A lone tyrosine is the only aromatic residue at this site on the anti-sigma F factor antagonist from Clostridia. It sits on a mostly helical surface of leucines, valines and serines, bordered by positive charges.

The target: MKIQVEKLKDTLFLRLKGEFDMLTADEFRSAVDDHFDGKRVKNLILDISKVSFIDSSGLGAILARYKKIKQLNGNMVIVGAKPQVKRVLELSGVVKIIEVYDDEKSALMGLL

The starting binder, an 81-residue minibinder: SDEEEEEEVEEELKERVEKVLEAILSDESPERQRELAEEVAEKLEEIKKERNFSEEVKRLFEFLLAFLEDLLEIIEEEEEQ

Co-folded model of the target and the binder:
């Protein structure tokens, strides 16, 4: 899995590419921990538009970081889930917990 | 019909797992969160044994039980922090 990191004002963009599973969950966890402080950075946009597959371990990693971000009074949203990935988010109930947008533009509008 | 019955089971499974998600994100104690997750996992195992479901529903059980195991690990890690 590859992670592109970008910060713009108070928003952290993490753009993932590849498969998000047990082997790669630590990379995601570290990227959030290294870049999200709940002070300068208050929003996380997790762009999964280039993610081909997520399993239960990847979902767990997302939820663990969502919980931590909320504890820091931050916000986390998901962007660009492909149909196969979105189905996994739906089956797990994650779509009822974490806001999911079609693209980063929509996510930025929703965060305002 | 069997399809309608399986849809009701699928909705029940999703609802039970959603309660665990809500609890993990709440102010409830880690012990209480763990208790709920274990109760839901046990209930899913009981429902799974009640009858012979389609392969699609069997895969849903397997996915949700694996997800609950991951949620339990999240709770444990937070306790150690």
């Amino acid at each position: 899995m590859k992670i592109q990191v970008e910060k713009l004002k108070d928003t952290l963009f993490l753009r993932l590419k590849g498969e998000f599973d047990m082997l790669t969950a630590d990379e995601f966890r570290s990227a959030v921990d290294d870049h999200f402080d709940g002070k300068r950075v208050k929003n996380l946009i997790l762009d999964i538009s280039k993610v081909s597959f997520i399993d239960s371990s990847g979902l767990g990693a997302i939820l663990a970081r969502y919980k931590k971000i909320k504890q820091l009074n931050g916000n986390m949203v998901i962007v660009g889930a492909k149909p196969q990935v979105k189905r996994v988010l739906e089956l797990s109930g994650v779509v009822k917990i974490i806001e999911v947008y079609d693209d980063e533009k929509s996510a930025l509008m929703g965060l305002l | 019909s069997d399809e309608e019955e399986e849809e009701e089971v699928e909705e029940e499974l999703k609802e039970r797992v959603e309660k665990v998600l809500e609890a993990i994100l709440s102010d409830e104690s880690p012990e209480r969160q763990r208790e709920l997750a274990e109760e839901v996992a046990e209930k899913l195992e009981e429902i799974k044994k009640e009858r012979n479901f389609s392969e699609e529903v069997k895969r849903l059980f397997e996915f949700l039980l694996a997800f609950l195991e991951d949620l339990l690990e999240i709770i444990e890690e937070e306790e150690e922090q």

None of these binders has been made or tested, so every structure and every effect on binding is a computed prediction. The binder meets the target with its first and third helices, and each variant is compared with the working design, the best one so far.

We begin with I24→L/F67→I. The binder's I24, in helix 1, makes a backbone hydrogen bond to the target's K67, while its F67, in helix 3, rests against the target's S56, L59, L63 and S92. What does this pair do to binding?

Prediction: It weakens binding, so the starting design stays. L24 keeps the hydrogen bond and adds packing on the same lysine, but I67 no longer reaches the target's L63, and the binder's K14 loses the target's L91. The smaller side chain at 67 may fill its space less well, though the two mutations cannot be separated.

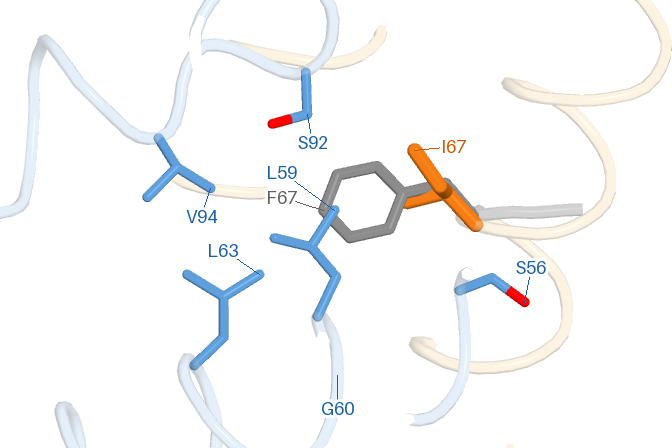
F67→I beside the target's S56, L59, L63 and S92, with the old side chain gray, the new one orange and the target's residues blue. Only one of the repeated predictions is pictured each time, with dashes for its possible hydrogen bonds; a bond that most other predictions lack is treated as absent in the text.

The binder's L25, in helix 1, lies against the target's Y66, K67 and I97. In which direction does L25→F push binding?

Prediction: Upward, and this variant becomes the working design. F25 keeps those partners and also reaches the target's L63, as does the binder's I74, although the target's S56 and G60 lose some packing. The broader ring probably covers this nonpolar patch more completely.

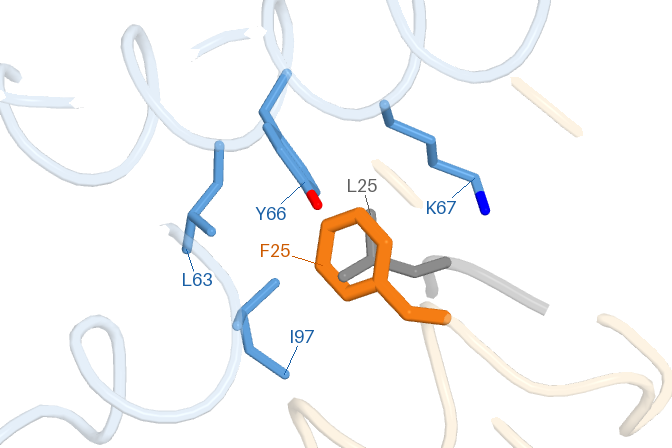
L25→F with the target's L63, Y66, K67 and I97.

The binder's V17, in helix 1, only grazes the target's S92. After V17→N, does the binder attach better than before?

Prediction: No, it attaches less well, and V17 stays. N17 does form a hydrogen bond to the backbone of the target's S92. That bond may not repay the cost of taking an amide out of water, and asparagine is also a poor helix former.

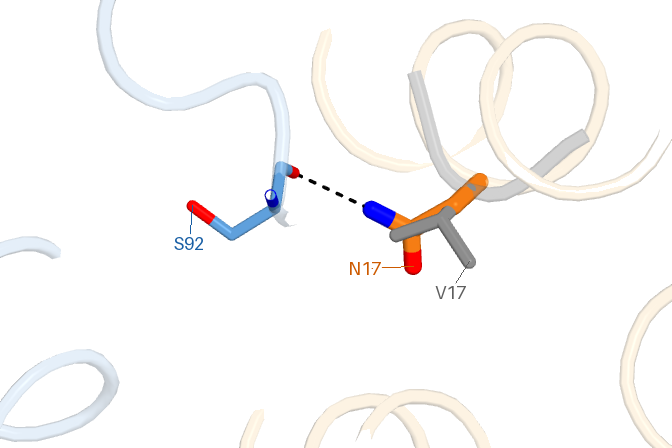
V17→N next to the target's S92.

The binder's L65, in helix 3, has no lasting contact with the target. Is it correct to say that the L65→I variant outperforms the working design?

Prediction: No, it underperforms and is set aside. I65 makes no lasting contact either, so the interface offers no explanation. Perhaps a side chain branched close to the backbone suits the binder's own helix less well.

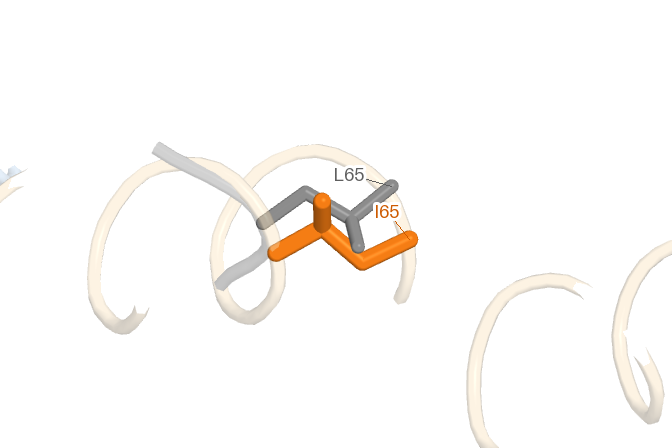
L65→I, with no target residue near enough to be drawn.

The binder's E22, in helix 1, just brushes the target's I97. Would the charge reversal E22→K make a stronger or a weaker candidate?

Prediction: Neither; it seems equivalent, and E22 is retained. K22 brushes the same isoleucine, with small packing shifts elsewhere. This position probably faces enough water to accept either charge.

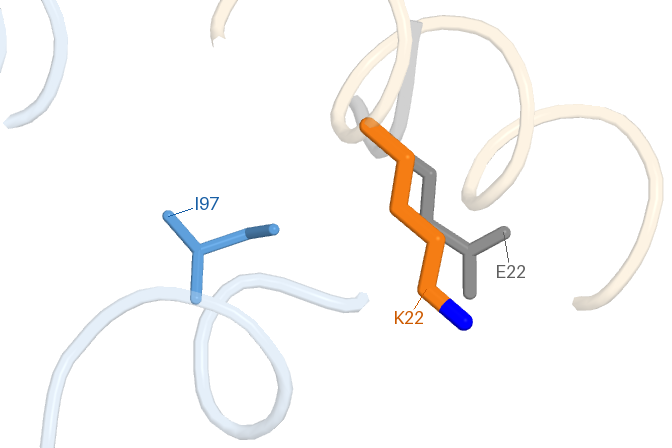
E22→K near the target's I97.

The binder's L21, in helix 1, sits against the target's G93 and I97, and its I24 now both packs on and hydrogen-bonds to the target's K67. Does L21→N/I24→Q make a better binder?

Prediction: No, a worse one, and neither mutation is kept. N21 still touches the target's I97 and bonds to the backbone of S92, but leaves G93. Q24 loses the hydrogen bond and only skims the target's L63 and K67. Polar amides seem poor substitutes for nonpolar packing here, though either could be responsible.

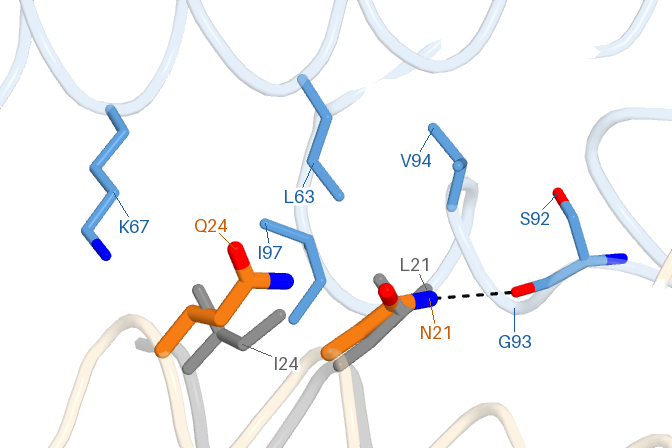
L21→N/I24→Q with the target's L63, K67, S92, G93 and I97.

Now take F25→W/F67→E. The binder's F25 covers the target's L63, Y66, K67 and I97, and its F67 meets the target's L59, L63 and S92. What happens to binding?

Prediction: It weakens greatly, and both phenylalanines stay. The variant cannot be placed on the target with confidence, so its contacts are unknown. Burying a glutamate among leucines is plausibly costly, but tryptophan might also be too bulky.

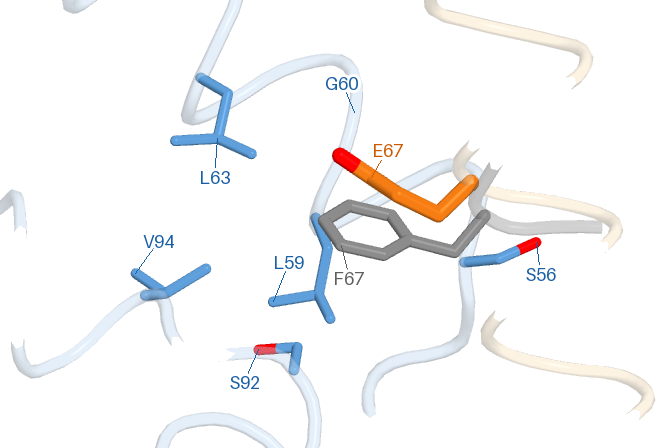
F67→E, laid onto the earlier design's pose, with the target's S56, L59, L63 and S92.

Return to the binder's L21, against the target's G93 and I97. Which way does L21→K push binding?

Prediction: Sharply downward, so the leucine remains. K21 bonds to the backbone of the target's S92 but gives up the leucine's packing. The binder's E18 also loses packing on the target's G93 and K96, and its F25 loses the target's L63. Despite some gains along helix 3, a charge in this nonpolar spot appears to unsettle helix 1.

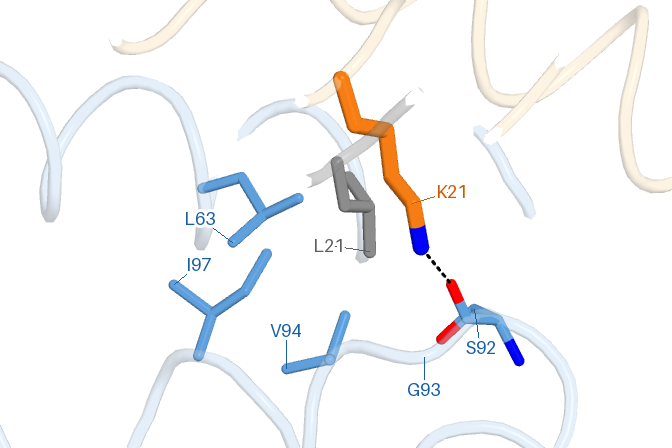
L21→K with the target's L63, S92, G93, V94 and I97.

The binder's F67 contacts the target's L59, L63 and S92 from within helix 3. After F67→P, does the binder attach better?

Prediction: No, far less well, and the working design is unchanged. P67 packs only on the target's S56, and the binder's D70 loses its hydrogen bond to that serine. New contacts elsewhere do not compensate. Proline removes the ring and lacks the backbone hydrogen a helix needs, so it probably both empties the space and distorts the helix.

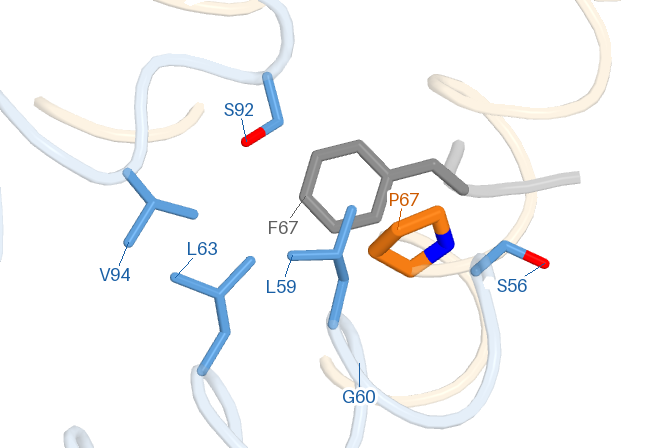
F67→P with the target's S56, L59, L63 and S92.

In helix 1, the binder's E10 forms a salt bridge with the target's R87, and its E18 forms one with the target's K96 while packing on that lysine and G93. Does the E10→D/E18→V variant outperform the working design?

Prediction: No, it underperforms by a wide margin and is dropped. Both salt bridges disappear: D10 merely grazes the target's L91, and V18 keeps only the packing on K96. Aspartate seems too short to reach the arginine, and valine has no charge to offer, but we cannot tell which loss matters more.

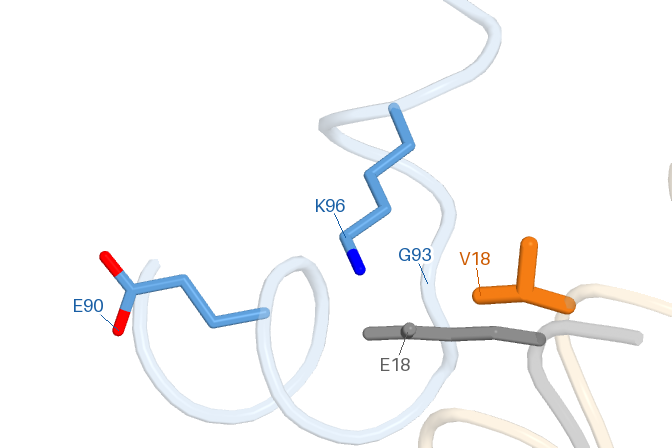
E18→V with the target's E90, G93 and K96.

The binder's V17 and E22 make only glancing contact, with the target's S92 and I97 respectively. Would V17→Y/E22→F be a stronger or a weaker candidate?

Prediction: Weaker, it seems, and it goes no further. F22 packs on the target's K96 and I97, while Y17 hardly engages L91 and S92. Meanwhile the binder's D70 loses its bond to the target's S56, and its E18 leaves the target's G93. One or both rings may nudge the binder out of its seat.

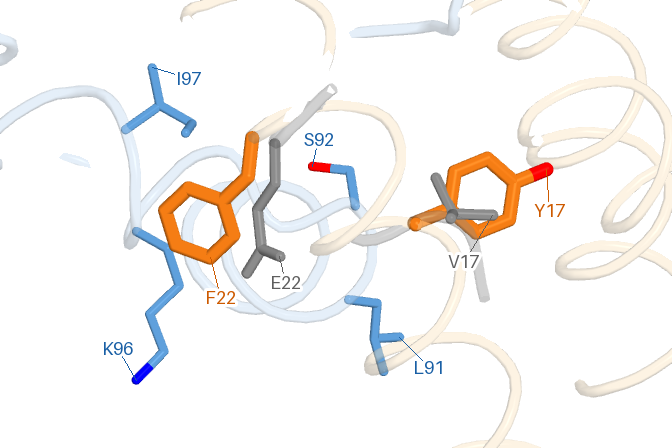
V17→Y/E22→F with the target's L91, S92, K96 and I97.

The binder's A37, in helix 2, makes no steady contact with the target, while its I74, in helix 3, leans on the target's L63 and A64. Does A37→T/I74→M make a better binder?

Prediction: Yes, it does, and both mutations enter the working design. T37 stays clear of the target, and M74 keeps the isoleucine's partners. The binder's V17 settles on the target's S92, while its I24 loses packing on the target's K67. Flexible methionine may fit more comfortably, but the contacts do not clearly explain the gain, and neither mutation is tested alone.

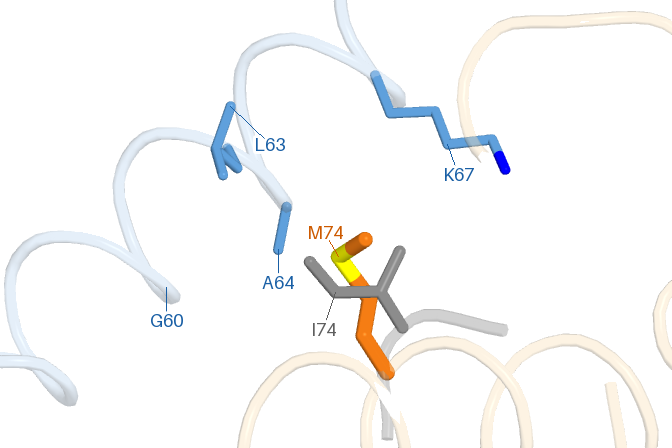
I74→M with the target's G60, L63, A64 and K67.

In this working design, the binder's F67 still meets the target's L59, L63 and S92. What does F67→V do to binding?

Prediction: It weakens binding, and F67 is kept. V67 touches only the target's S56, and the binder's D70 loses its hydrogen bonds to the target's S56 and S57. Nonpolar character alone seems insufficient; the position apparently needs the ring's reach too.

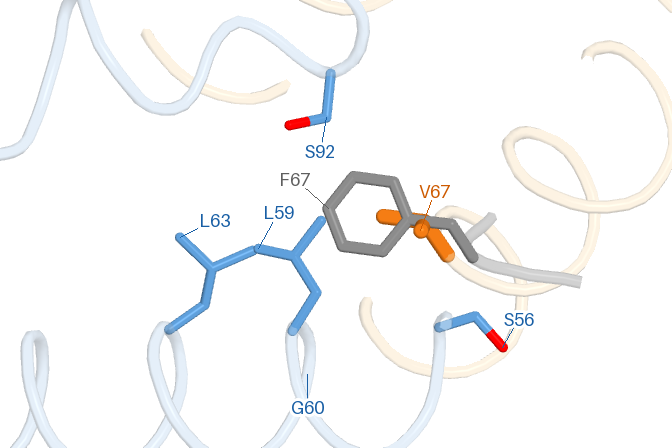
F67→V with the target's S56, L59, G60, L63 and S92.

The binder's K14, in helix 1, lies along the target's L91, and its E78, in helix 3, packs on the target's K67 and forms a salt bridge with it. In which direction does K14→D/E78→Y push binding?

Prediction: Steeply downward, so neither is adopted. D14 gains a salt bridge to the target's K96 but leaves L91. Y78 packs on the target's K67 without the charge pairing, and the binder's L21 loses the target's V94. The new salt bridge apparently cannot offset these losses, whose shares are unknown.

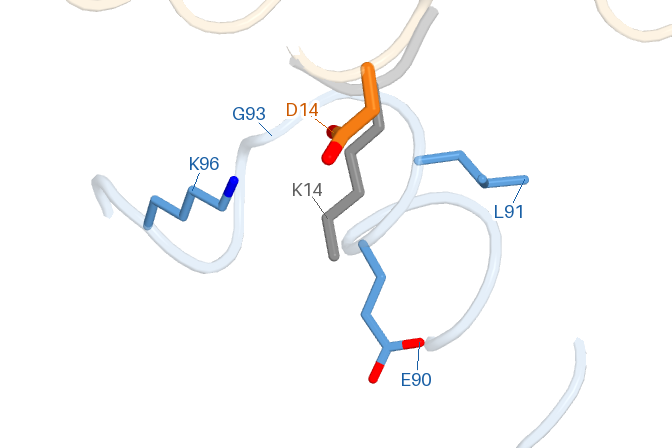
K14→D with the target's E90, L91, G93 and K96.

The binder's F63, in helix 3, nestles against the target's D55, S56, L59 and V88. After F63→Y, does the binder attach better?

Prediction: No, about as before, and F63 stays. Y63 keeps that packing, extends it to the target's I54, and hydrogen-bonds to the loop backbone at I54 and D55. These bonds may simply replace ones the hydroxyl and loop would otherwise make with water.

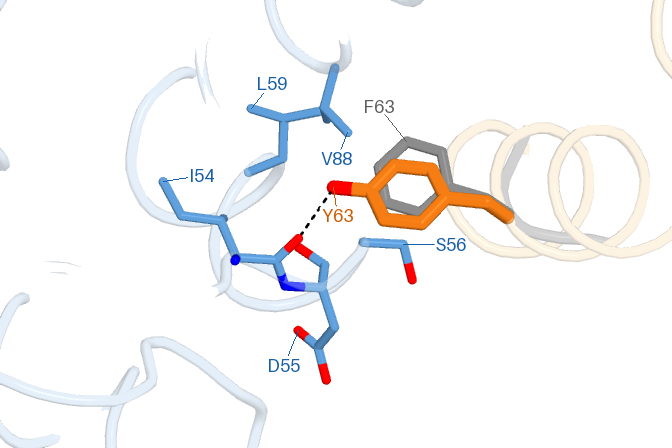
F63→Y with the target's I54, D55, S56, L59 and V88.

The binder's L21 now contacts the target's G93, V94 and I97, and its F67 the target's L59, L63 and S92. Does the L21→F/F67→S variant outperform the working design?

Prediction: No, it falls far short and is discarded. F21 reaches the target's L63, S92, V94 and I97. S67 bonds to the backbone of the target's S56 and touches S56 and L59, but leaves L63 and S92. The binder's E18, I24 and F25 all lose contacts as well. Removing the ring at 67 is a likely cause, given the other variants there, though F21 may contribute.

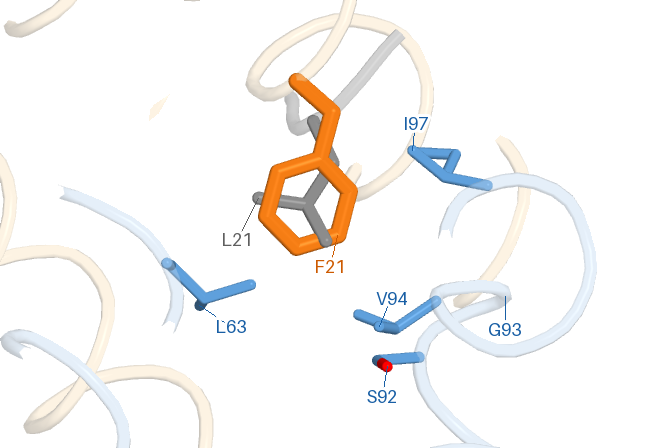
L21→F with the target's L63, S92, G93, V94 and I97.

The best design overall therefore carries L25→F/A37→T/I74→M. It is predicted to bind far better than the start, with a confidently modelled interface.

Its sequence: SDEEEEEEVEEELKERVEKVLEAIFSDESPERQRELTEEVAEKLEEIKKERNFSEEVKRLFEFLLAFLEDLLEMIEEEEEQ

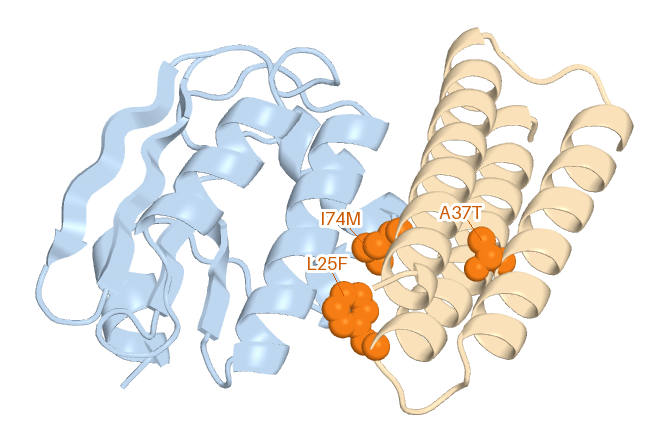
The whole final complex, with the target pale blue, the binder pale orange and the side chains that differ from the start as orange spheres.

So what does this target want from a binder? The predictions favor a well-filled nonpolar center. Phenylalanine at binder position 25 covers the target's L63, Y66, K67 and I97, and phenylalanine at 67 meets the target's L59, L63 and S92; every variant replacing the latter fares worse. The binder's L21 suits the patch at the target's G93, V94 and I97, and either phenylalanine or tyrosine serves at binder position 63. The binder's M74, on the target's L63 and A64, is favored in company with T37.

Around that center, the predictions favor keeping the binder's E10, E18 and E78 near the target's R87, K96 and K67 respectively, its K14 along the target's L91, and its D70 bonded to the target's S56 and S57. They argue against small, charged or helix-breaking residues in the center, and against trading nonpolar side chains at binder positions 17 or 21 for a hydrogen bond.